Fitting a nanobody to a helical surface of a bacterial pseudouridine synthase

A helical surface that mixes nonpolar and charged side chains poses a double problem. A binder must cover the nonpolar groups, yet any charge it shields from water needs a partner in return. The site studied here, on a bacterial pseudouridine synthase, was of this kind, with valine, isoleucine and leucine lying among glutamates, a lysine and an arginine. All structures and effects on binding described below came from computation, and none was measured.

The target sequence was: MPHIRFRAVRPQDVAVLSEILTPKLAELTEAPVDYFTYEYIQTEFYKNGQIASGDPFIEVHWFDRGQECQDKVAKEITSRVKELIGDKDIVVYFFDLKKSAYYENGNHFG

The starting binder, a nanobody of 119 residues, was: EVQLVESGGGVVQPGGSLRLSCAASGSIFNVISQAWYRQAPGKQRELVALISDNGYTYSADSVKGRFTISRVNAKDTVYLQMNSLRPEDTALYYCYMLLLRGDRLVPYWGQGTLVTVSS

A model of the two together, with the target as the first chain:
């Protein structure tokens, strides 16, 4: 169920991250390993009217598990991304999904 | 086209060491990552260690400090050095390589080599 989306991260690196992140994230969230999805999102950044480089922006769409779990997940994602792609400013942002608005095969989780 | 062949598995006592080798045949250009996975009876396949195209290495917490992934410069041979082996390391060990073919990421798997740790 956690959906993790990557902007300004190469698809090749997203592939590697999907392998190395899942075991620890599943442990931290107490969720099955097959709940995790990893998406590459092609993004163009602009500054002063021109295409610019951007820093990794990582979105975690999930059902909230409290601040302590969230901090641990954010730190794990940040550490693995920095180790893999080098010293960049990494942003991780969490989207708390409303269970009654989340439908799978026509049924919500609320 | 690309074929991966593991070797080096066998029976070893707790505390022992083994080195697994994975030889790739065929065209192995544009390597993204190379890894070892393992699967014990009744368990899901799990990542053990990974080396990326830029040399970044990862090891699972369960084997950190005991197992080391390495490769030759040509990237056609990958090793897993396994030290301080425990009974829970008993599993079928698979070589994995992810290659970029055109604009597609293509995974390749070996057939597996059995490691048994028992007294």
């Amino acid at each position: 169920m956690p959906h993790i989306r990557f902007r300004a991260v190469r698809p090749q690196d997203v592939a590697v991250l999907s392998e190395i992140l899942t075991p620890k994230l599943a442990e931290l969230t107490e969720a099955p390993v097959d709940y995790f999805t990893y998406e590459y999102i092609q993004t163009e950044f602009y500054k002063n009217g021109q295409i610019a480089s951007g820093d990794p922006f990582i979105e975690v769409h999930w059902f909230d598990r409290g601040q302590e779990c969230q901090d641990k997940v954010a730190k794990e994602i940040t550490s693995r991304v920095k180790e893999l792609i080098g010293d960049k400013d990494i942003v991780v942002y969490f989207f708390d999904l409303k269970k009654s608005a989340y439908y799978e095969n026509g049924n919500h989780f609320g | 086209e690309v074929q991966l062949v593991e070797s080096g598995g066998g029976v070893v006592q707790p505390g022992g060491s083994l080195r697994l080798s994975c030889a790739a045949s065929g065209s192995i250009f544009n390597v993204i990552s190379q890894a070892w996975y393992r699967q014990a009876p009744g368990k899901q396949r799990e990542l053990v260690a990974l080396i990326s195209d830029n040399g970044y290495t990862y090891s699972a917490d369960s084997v950190k400090g005991r197992f080391t992934i390495s490769r030759v410069n040509a990237k056609d041979t990958v090793y897993l050095q396994m030290n301080s082996l425990r009974p829970e390391d008993t599993a079928l060990y698979y070589c994995y390589m992810l290659l970029l073919r055109g604009d597609r990421l293509v995974p390749y798997w070996g057939q597996g080599t059995l490691v048994t740790v028992s007294s």

Residues are numbered sequentially along each chain, without an antibody numbering scheme. In the starting model, the binder's CDR2 lay against target V16, I20, R80, E83 and L84, while CDR1 and CDR3 met target Q12. The framework also took part: binder Y37 hydrogen-bonded to target E19, L47 packed against E19 and I20, and D61 formed a salt bridge with K24. Each trial mutated the incumbent, the best design up to that point, and was judged against it.

The first trial combined D53N, Y58I and Y96L. Binder Y58 had packed against target I20 and R80, while D53 only grazed target R10 and Y96 grazed E19. Predicted binding was greatly diminished. The variant had no reliable placement on the target, so its contacts could not be read. Losing two aromatic rings may have removed too much surface, but no single mutation could be blamed.

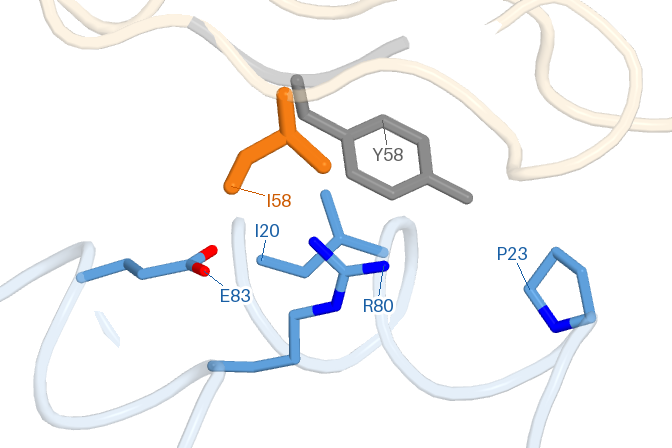
Y58I is shown with target I20, P23, R80 and E83, with the old side chain in gray, the new one in orange and target residues in blue. Dashes in these pictures mark polar contacts in a single prediction; a bond that most other predictions lack is treated as absent in the text.

The second trial made I32F, in CDR1, where the isoleucine rested on target Q12. The prediction was that this weakened binding. Phenylalanine still touched Q12, and binder D53 now lay near target D13. The larger ring may have shifted the loops enough to bring these two negative charges together.

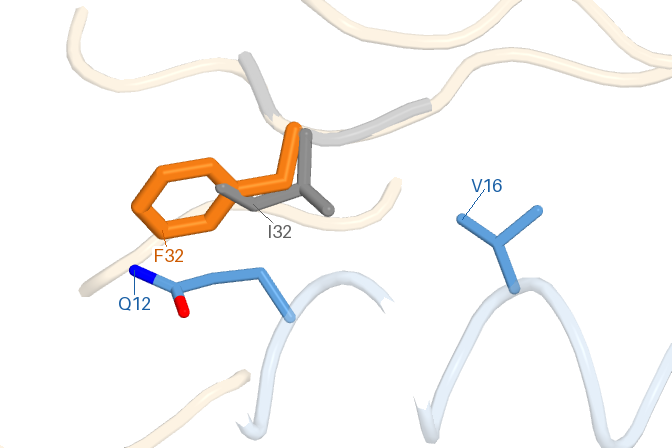
I32F is shown with target Q12 and V16.

The third trial paired Y56Q with Y58G. Binder Y56 had packed against target I20, E83 and L84 and hydrogen-bonded to E83, while Y58 covered I20 and R80. The variant was computed to bind far more loosely than the incumbent. No dependable complex emerged. Both rings over I20 were gone, and a flexible amide and a glycine presumably could not replace their surface.

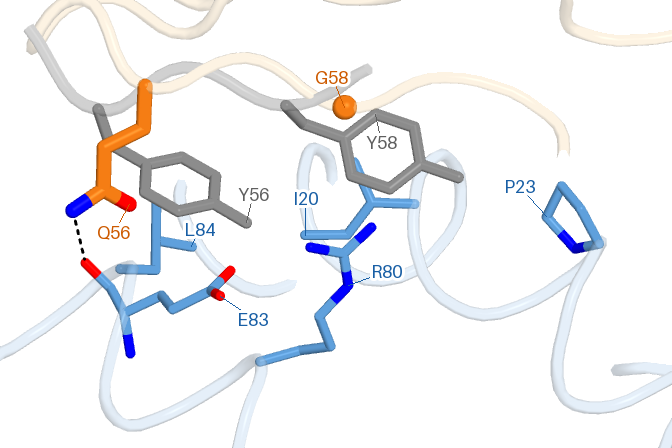
Y56Q and Y58G are shown with target I20, P23, R80, E83 and L84.

The fourth trial examined Y56V alone, removing the ring that touched target I20, E83 and L84. Predicted binding was essentially unaffected. Valine kept contact with E83 and L84 but gave up I20 and the hydrogen bond. In this design, a compact nonpolar group at the position was apparently enough.

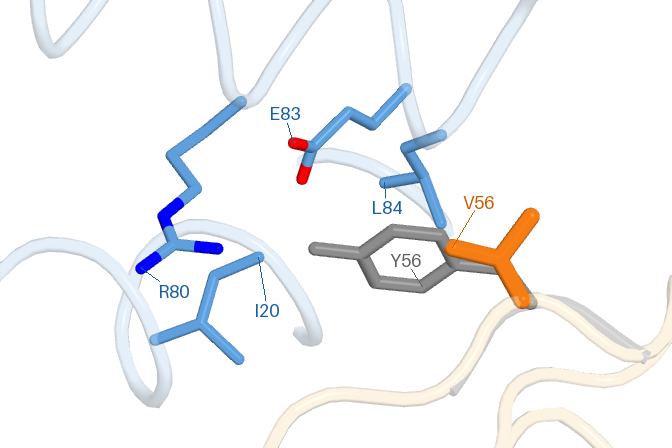
Y56V is shown with target I20, R80, E83 and L84.

The fifth trial, Y56F, removed only the hydroxyl of the tyrosine that hydrogen-bonded to target E83. The expectation from the model was that binding stayed about the same. Phenylalanine retained the packing on I20, E83 and L84. The hydrogen bond seemed to be worth little here, as is common when water can satisfy both partners.

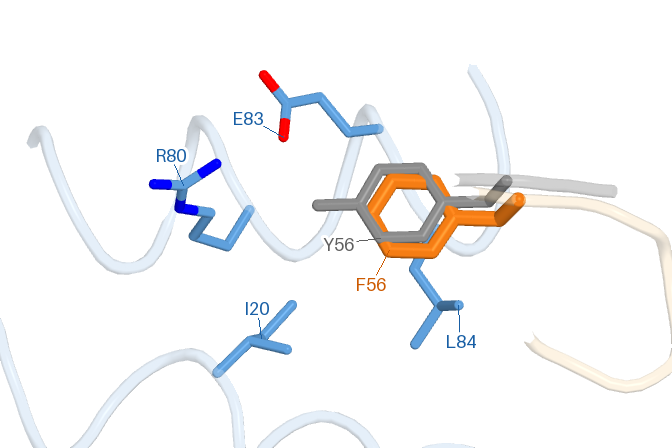
Y56F is shown with target I20, R80, E83 and L84.

The sixth trial, Y56W, put a larger ring where tyrosine met target I20, E83 and L84. This variant was predicted to be looser than the incumbent. Tryptophan touched the same residues without the hydrogen bond, just as phenylalanine had, so the contacts did not explain the loss. Its bulk may have been awkward to accommodate.

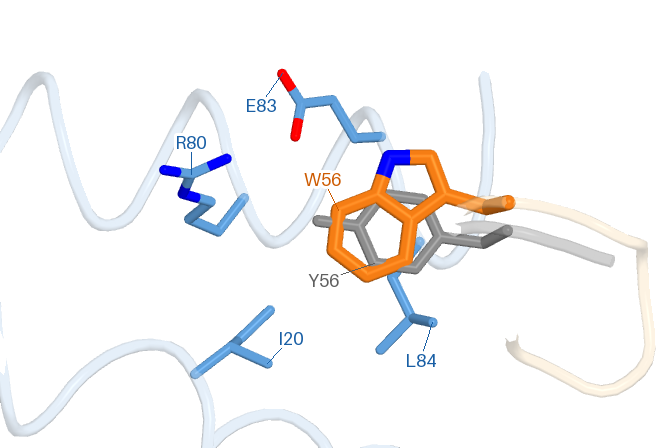
Y56W is shown with target I20, R80, E83 and L84.

The seventh trial combined I32V, S33A and D53V. Binder I32 had packed on target Q12, while S33 and D53 made only glancing contact with V16 and R10, respectively. Modelled binding was sharply diminished. The variant could not be placed with confidence, and the cause remained unresolved. The lost hydroxyl and carboxylate might have supported the loops, or the carboxylate might have been attracted to R10.

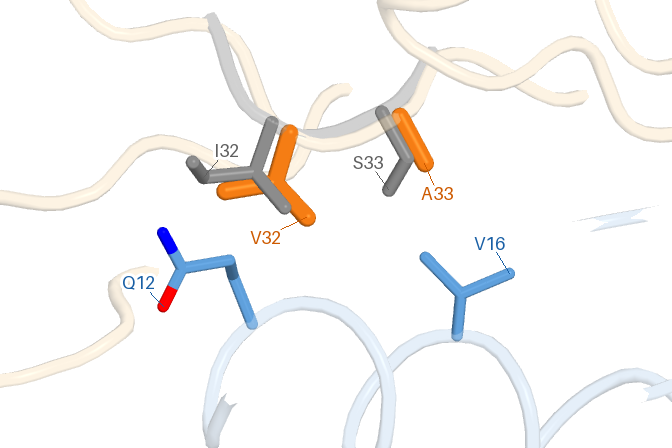
I32V and S33A are shown with target Q12 and V16.

The eighth trial made Y58W, replacing the CDR2 tyrosine that lay on target I20 and R80. The prediction was that it strengthened binding, and the variant became the incumbent. Tryptophan packed on I20 and no longer on R80, and binder K64 ceased to lie near R80. A broader ring over the isoleucine and relief of repulsion between two positive charges were both plausible reasons. The substitution that had hurt at position 56 thus helped two residues away.

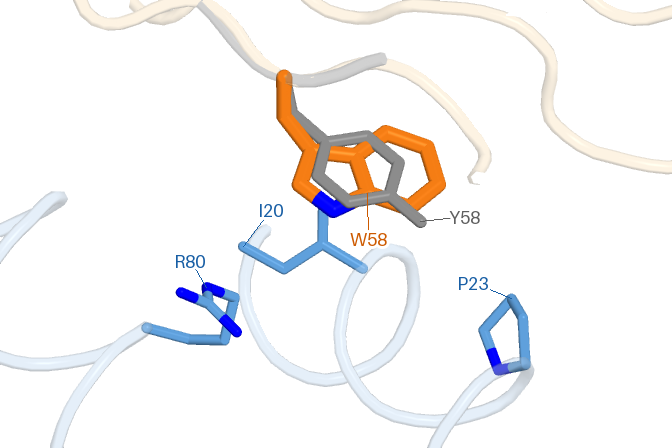
Y58W is shown with target I20, P23 and R80.

The ninth trial combined S52T, L100W and L105V. All three original residues made only light contact in the incumbent: S52 with target L84, L100 with Q12, and L105 with P11, Q12 and A15. The variant was computed to bind more tightly, and all three mutations were carried forward. Binder T52 now packed on target V16, W100 on P11 and Q12, and V105 on A15, while L50 and Y96 gained packing on E19. Binder D53 lost a salt bridge to R10, and N54 lost a hydrogen bond to the L84 backbone. Closer packing apparently outweighed these polar losses, though the credit belonged to the set.

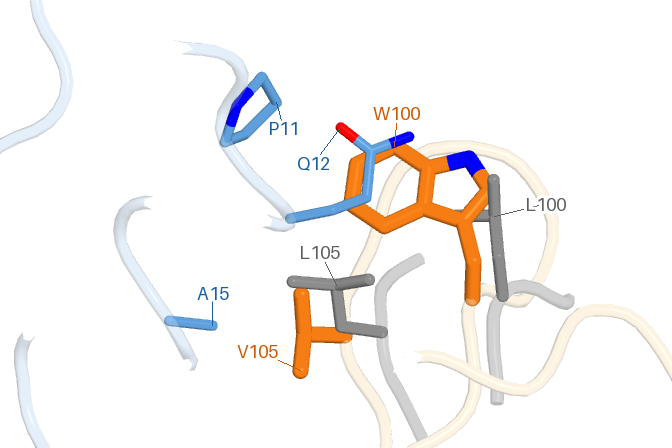
L105V and L100W are shown with target P11, Q12 and A15.

The tenth trial paired I32D with Y56Q, altering the binder residue on target Q12 and the one on I20, E83 and L84. Predicted binding was severely diminished. No trustworthy pose was found. Both mutations put polar groups in packing positions, and the aspartate may also have been repelled by target D13, but their effects could not be separated.

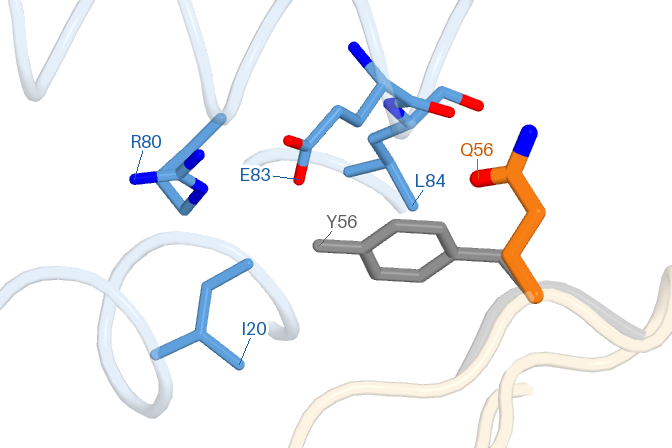
Y56Q is shown with target I20, R80, E83 and L84, with the variant laid onto the earlier design's pose.

The eleventh trial made Y96F and P107H in CDR3. Binder Y96 had both packed against and hydrogen-bonded to target E19, whereas P107 had no consistent contact. The model indicated that the pair strengthened binding, and this variant became the incumbent. F96 kept the packing on E19, H107 made no lasting contact, and binder L98 gained packing on target A15. The loop may have settled more closely on the helix through either mutation, while binder Y37 remained as a polar partner for E19.

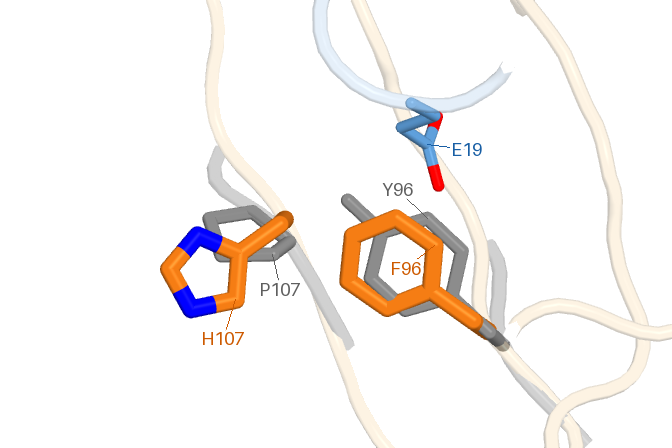
Y96F and P107H are shown with target E19.

The twelfth trial combined N54R, Y56M and V105I. Binder N54 had brushed target L84, Y56 had held its contacts with I20, E83 and L84, and V105 had rested on A15. The variant was predicted to be much looser than the incumbent. R54 found no stable partner, M56 packed only on E83, and I105 touched P11 in place of A15. Binder T52 also lost its packing on target V16. Thinner cover over several nonpolar residues probably accounted for the decline.

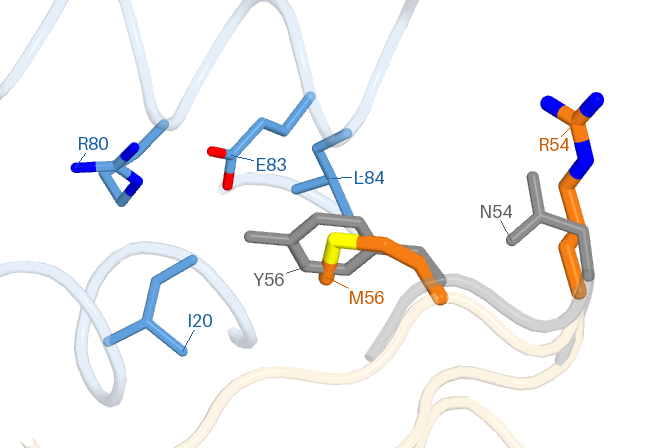
Y56M and N54R are shown with target I20, R80, E83 and L84.

The thirteenth trial restored three starting residues through W58Y, F96Y and W100L. Binder W58 had packed on target I20, F96 on E19, and W100 on P11 and Q12. Computed binding was diminished. Y58 again touched both I20 and R80, and binder K64 returned to the neighborhood of R80. Y96 still packed on E19, but L100 scarcely reached Q12. The result agreed with the earlier gain from Y58W and suggested, without isolating it, a contribution from W100.

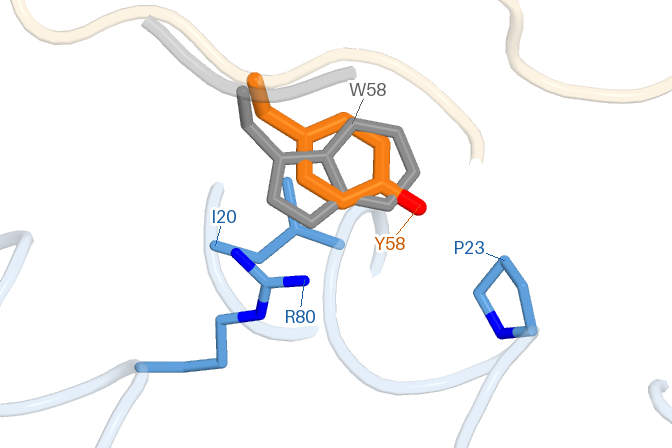
W58Y is shown with target I20, P23 and R80.

The fourteenth trial paired T52L with Y56L. Binder T52 had packed on target V16, and Y56 on I20, E83 and L84, with its hydrogen bond to E83. The prediction was that these mutations greatly weakened binding. L52 still met V16, but L56 only skimmed E83, and binder L50 lost V16. Binder S33 gained a hydrogen bond to target E19, and binder Q44 packed on target V33 and hydrogen-bonded to its backbone. Such scattered changes suggested that the nanobody had shifted, acquiring contacts that did not repay the loss in CDR2.

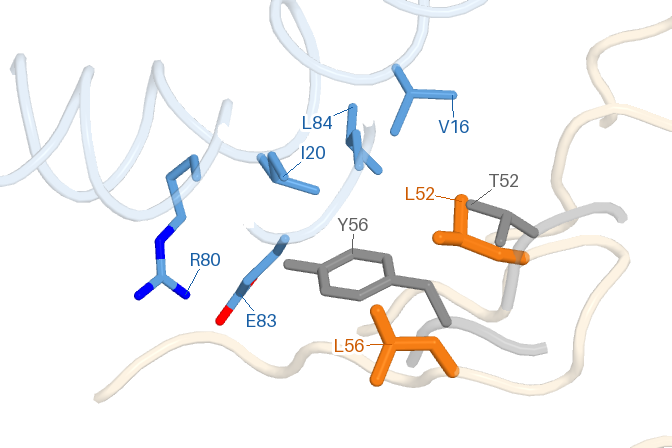
Y56L and T52L are shown with target V16, I20, R80, E83 and L84.

The fifteenth trial applied Y56F to the current incumbent, whose tyrosine still touched target I20, E83 and L84 and hydrogen-bonded to E83. Modelled binding was looser than the incumbent's. Phenylalanine kept E83 and L84, but unlike in the fifth trial it lost I20 along with the hydrogen bond. Valine had lost both without cost in the starting design, so these contacts alone were no explanation. The intervening mutations may have made the interface more dependent on tyrosine.

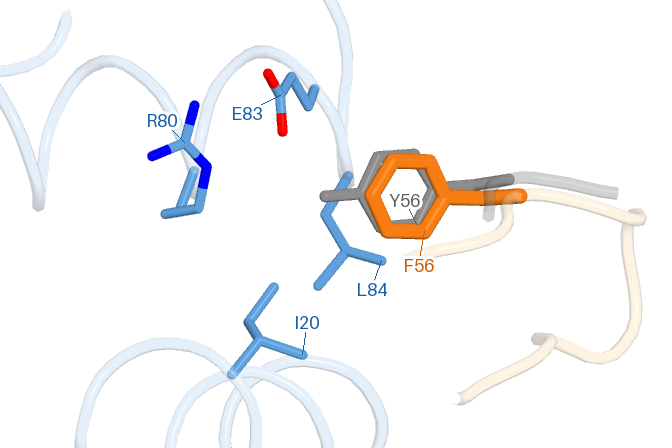
Y56F is shown with target I20, R80, E83 and L84.

The sixteenth trial examined T57I, at a CDR2 position with no regular contact with the target. Predicted binding was about the same, and the incumbent stayed. Isoleucine made no regular contact either. Although it lay between two interface residues, this side chain probably pointed away from the target, as alternate residues in a strand do.

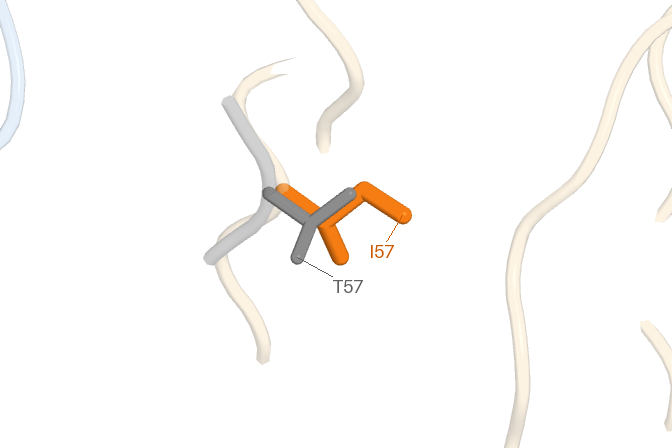
T57I is shown, with no target residue close enough to be drawn.

The seventeenth trial made I32V alone, shortening the side chain that rested on target Q12. The model suggested that binding was essentially unchanged, and the mutation was not kept. Valine still packed on Q12, so the extra carbon of isoleucine seemed dispensable. This hinted that I32V had not been the main problem in the seventh trial, although the surrounding design differed.

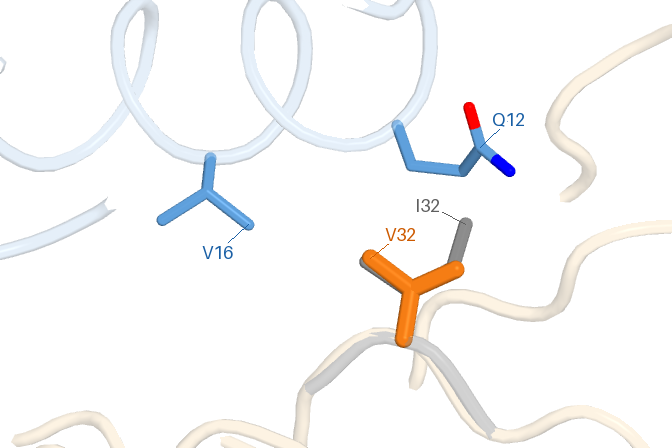
I32V is shown with target Q12 and V16.

The best design overall was the one from the eleventh trial, carrying S52T, Y58W, Y96F, L100W, L105V and P107H. It had a confidently modelled interface and was predicted to bind far better than the starting nanobody.

Its sequence was: EVQLVESGGGVVQPGGSLRLSCAASGSIFNVISQAWYRQAPGKQRELVALITDNGYTWSADSVKGRFTISRVNAKDTVYLQMNSLRPEDTALYYCFMLLWRGDRVVHYWGQGTLVTVSS

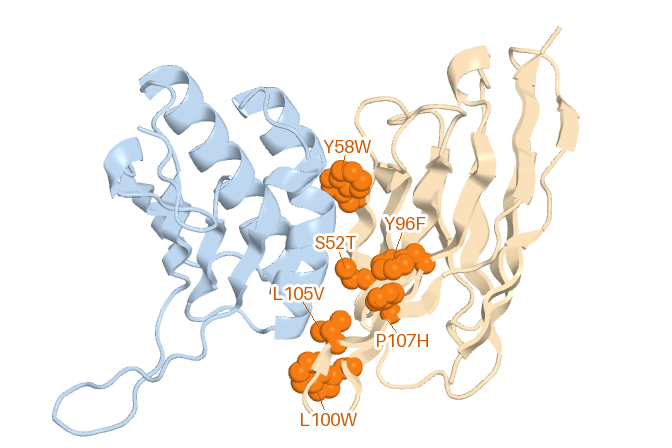
The whole final complex is shown with the target in pale blue, the binder in pale orange and the side chains that differ from the start as orange spheres.

For this target, the predictions favored close nonpolar cover of the helical surface, supported by a few polar contacts. Target I20 was best served by tryptophan at binder position 58, beside L47 and a tyrosine at 56 that also reached E83 and L84. Target V16 was covered by L50 and a small branched residue at 52. The stretch of P11, Q12 and A15 accepted tryptophan at 100, leucine at 98, valine at 105, and isoleucine or valine at 32. Target E19 was met by a ring at 96 and a hydrogen bond from Y37, and target K24 by the carboxylate of D61. Of the adopted mutations, only Y58W was tested alone, so the others were supported as groups.

The predictions disfavored extra bulk at binder positions 32 and 56, and combinations that removed the ring at 58 or put glutamine, methionine or leucine at 56. Like charges near target D13 or R80 also accompanied poorer predicted binding. Tolerance depended on context, and the tyrosine at 56, replaceable at the start, was best kept once the rest of the interface had changed.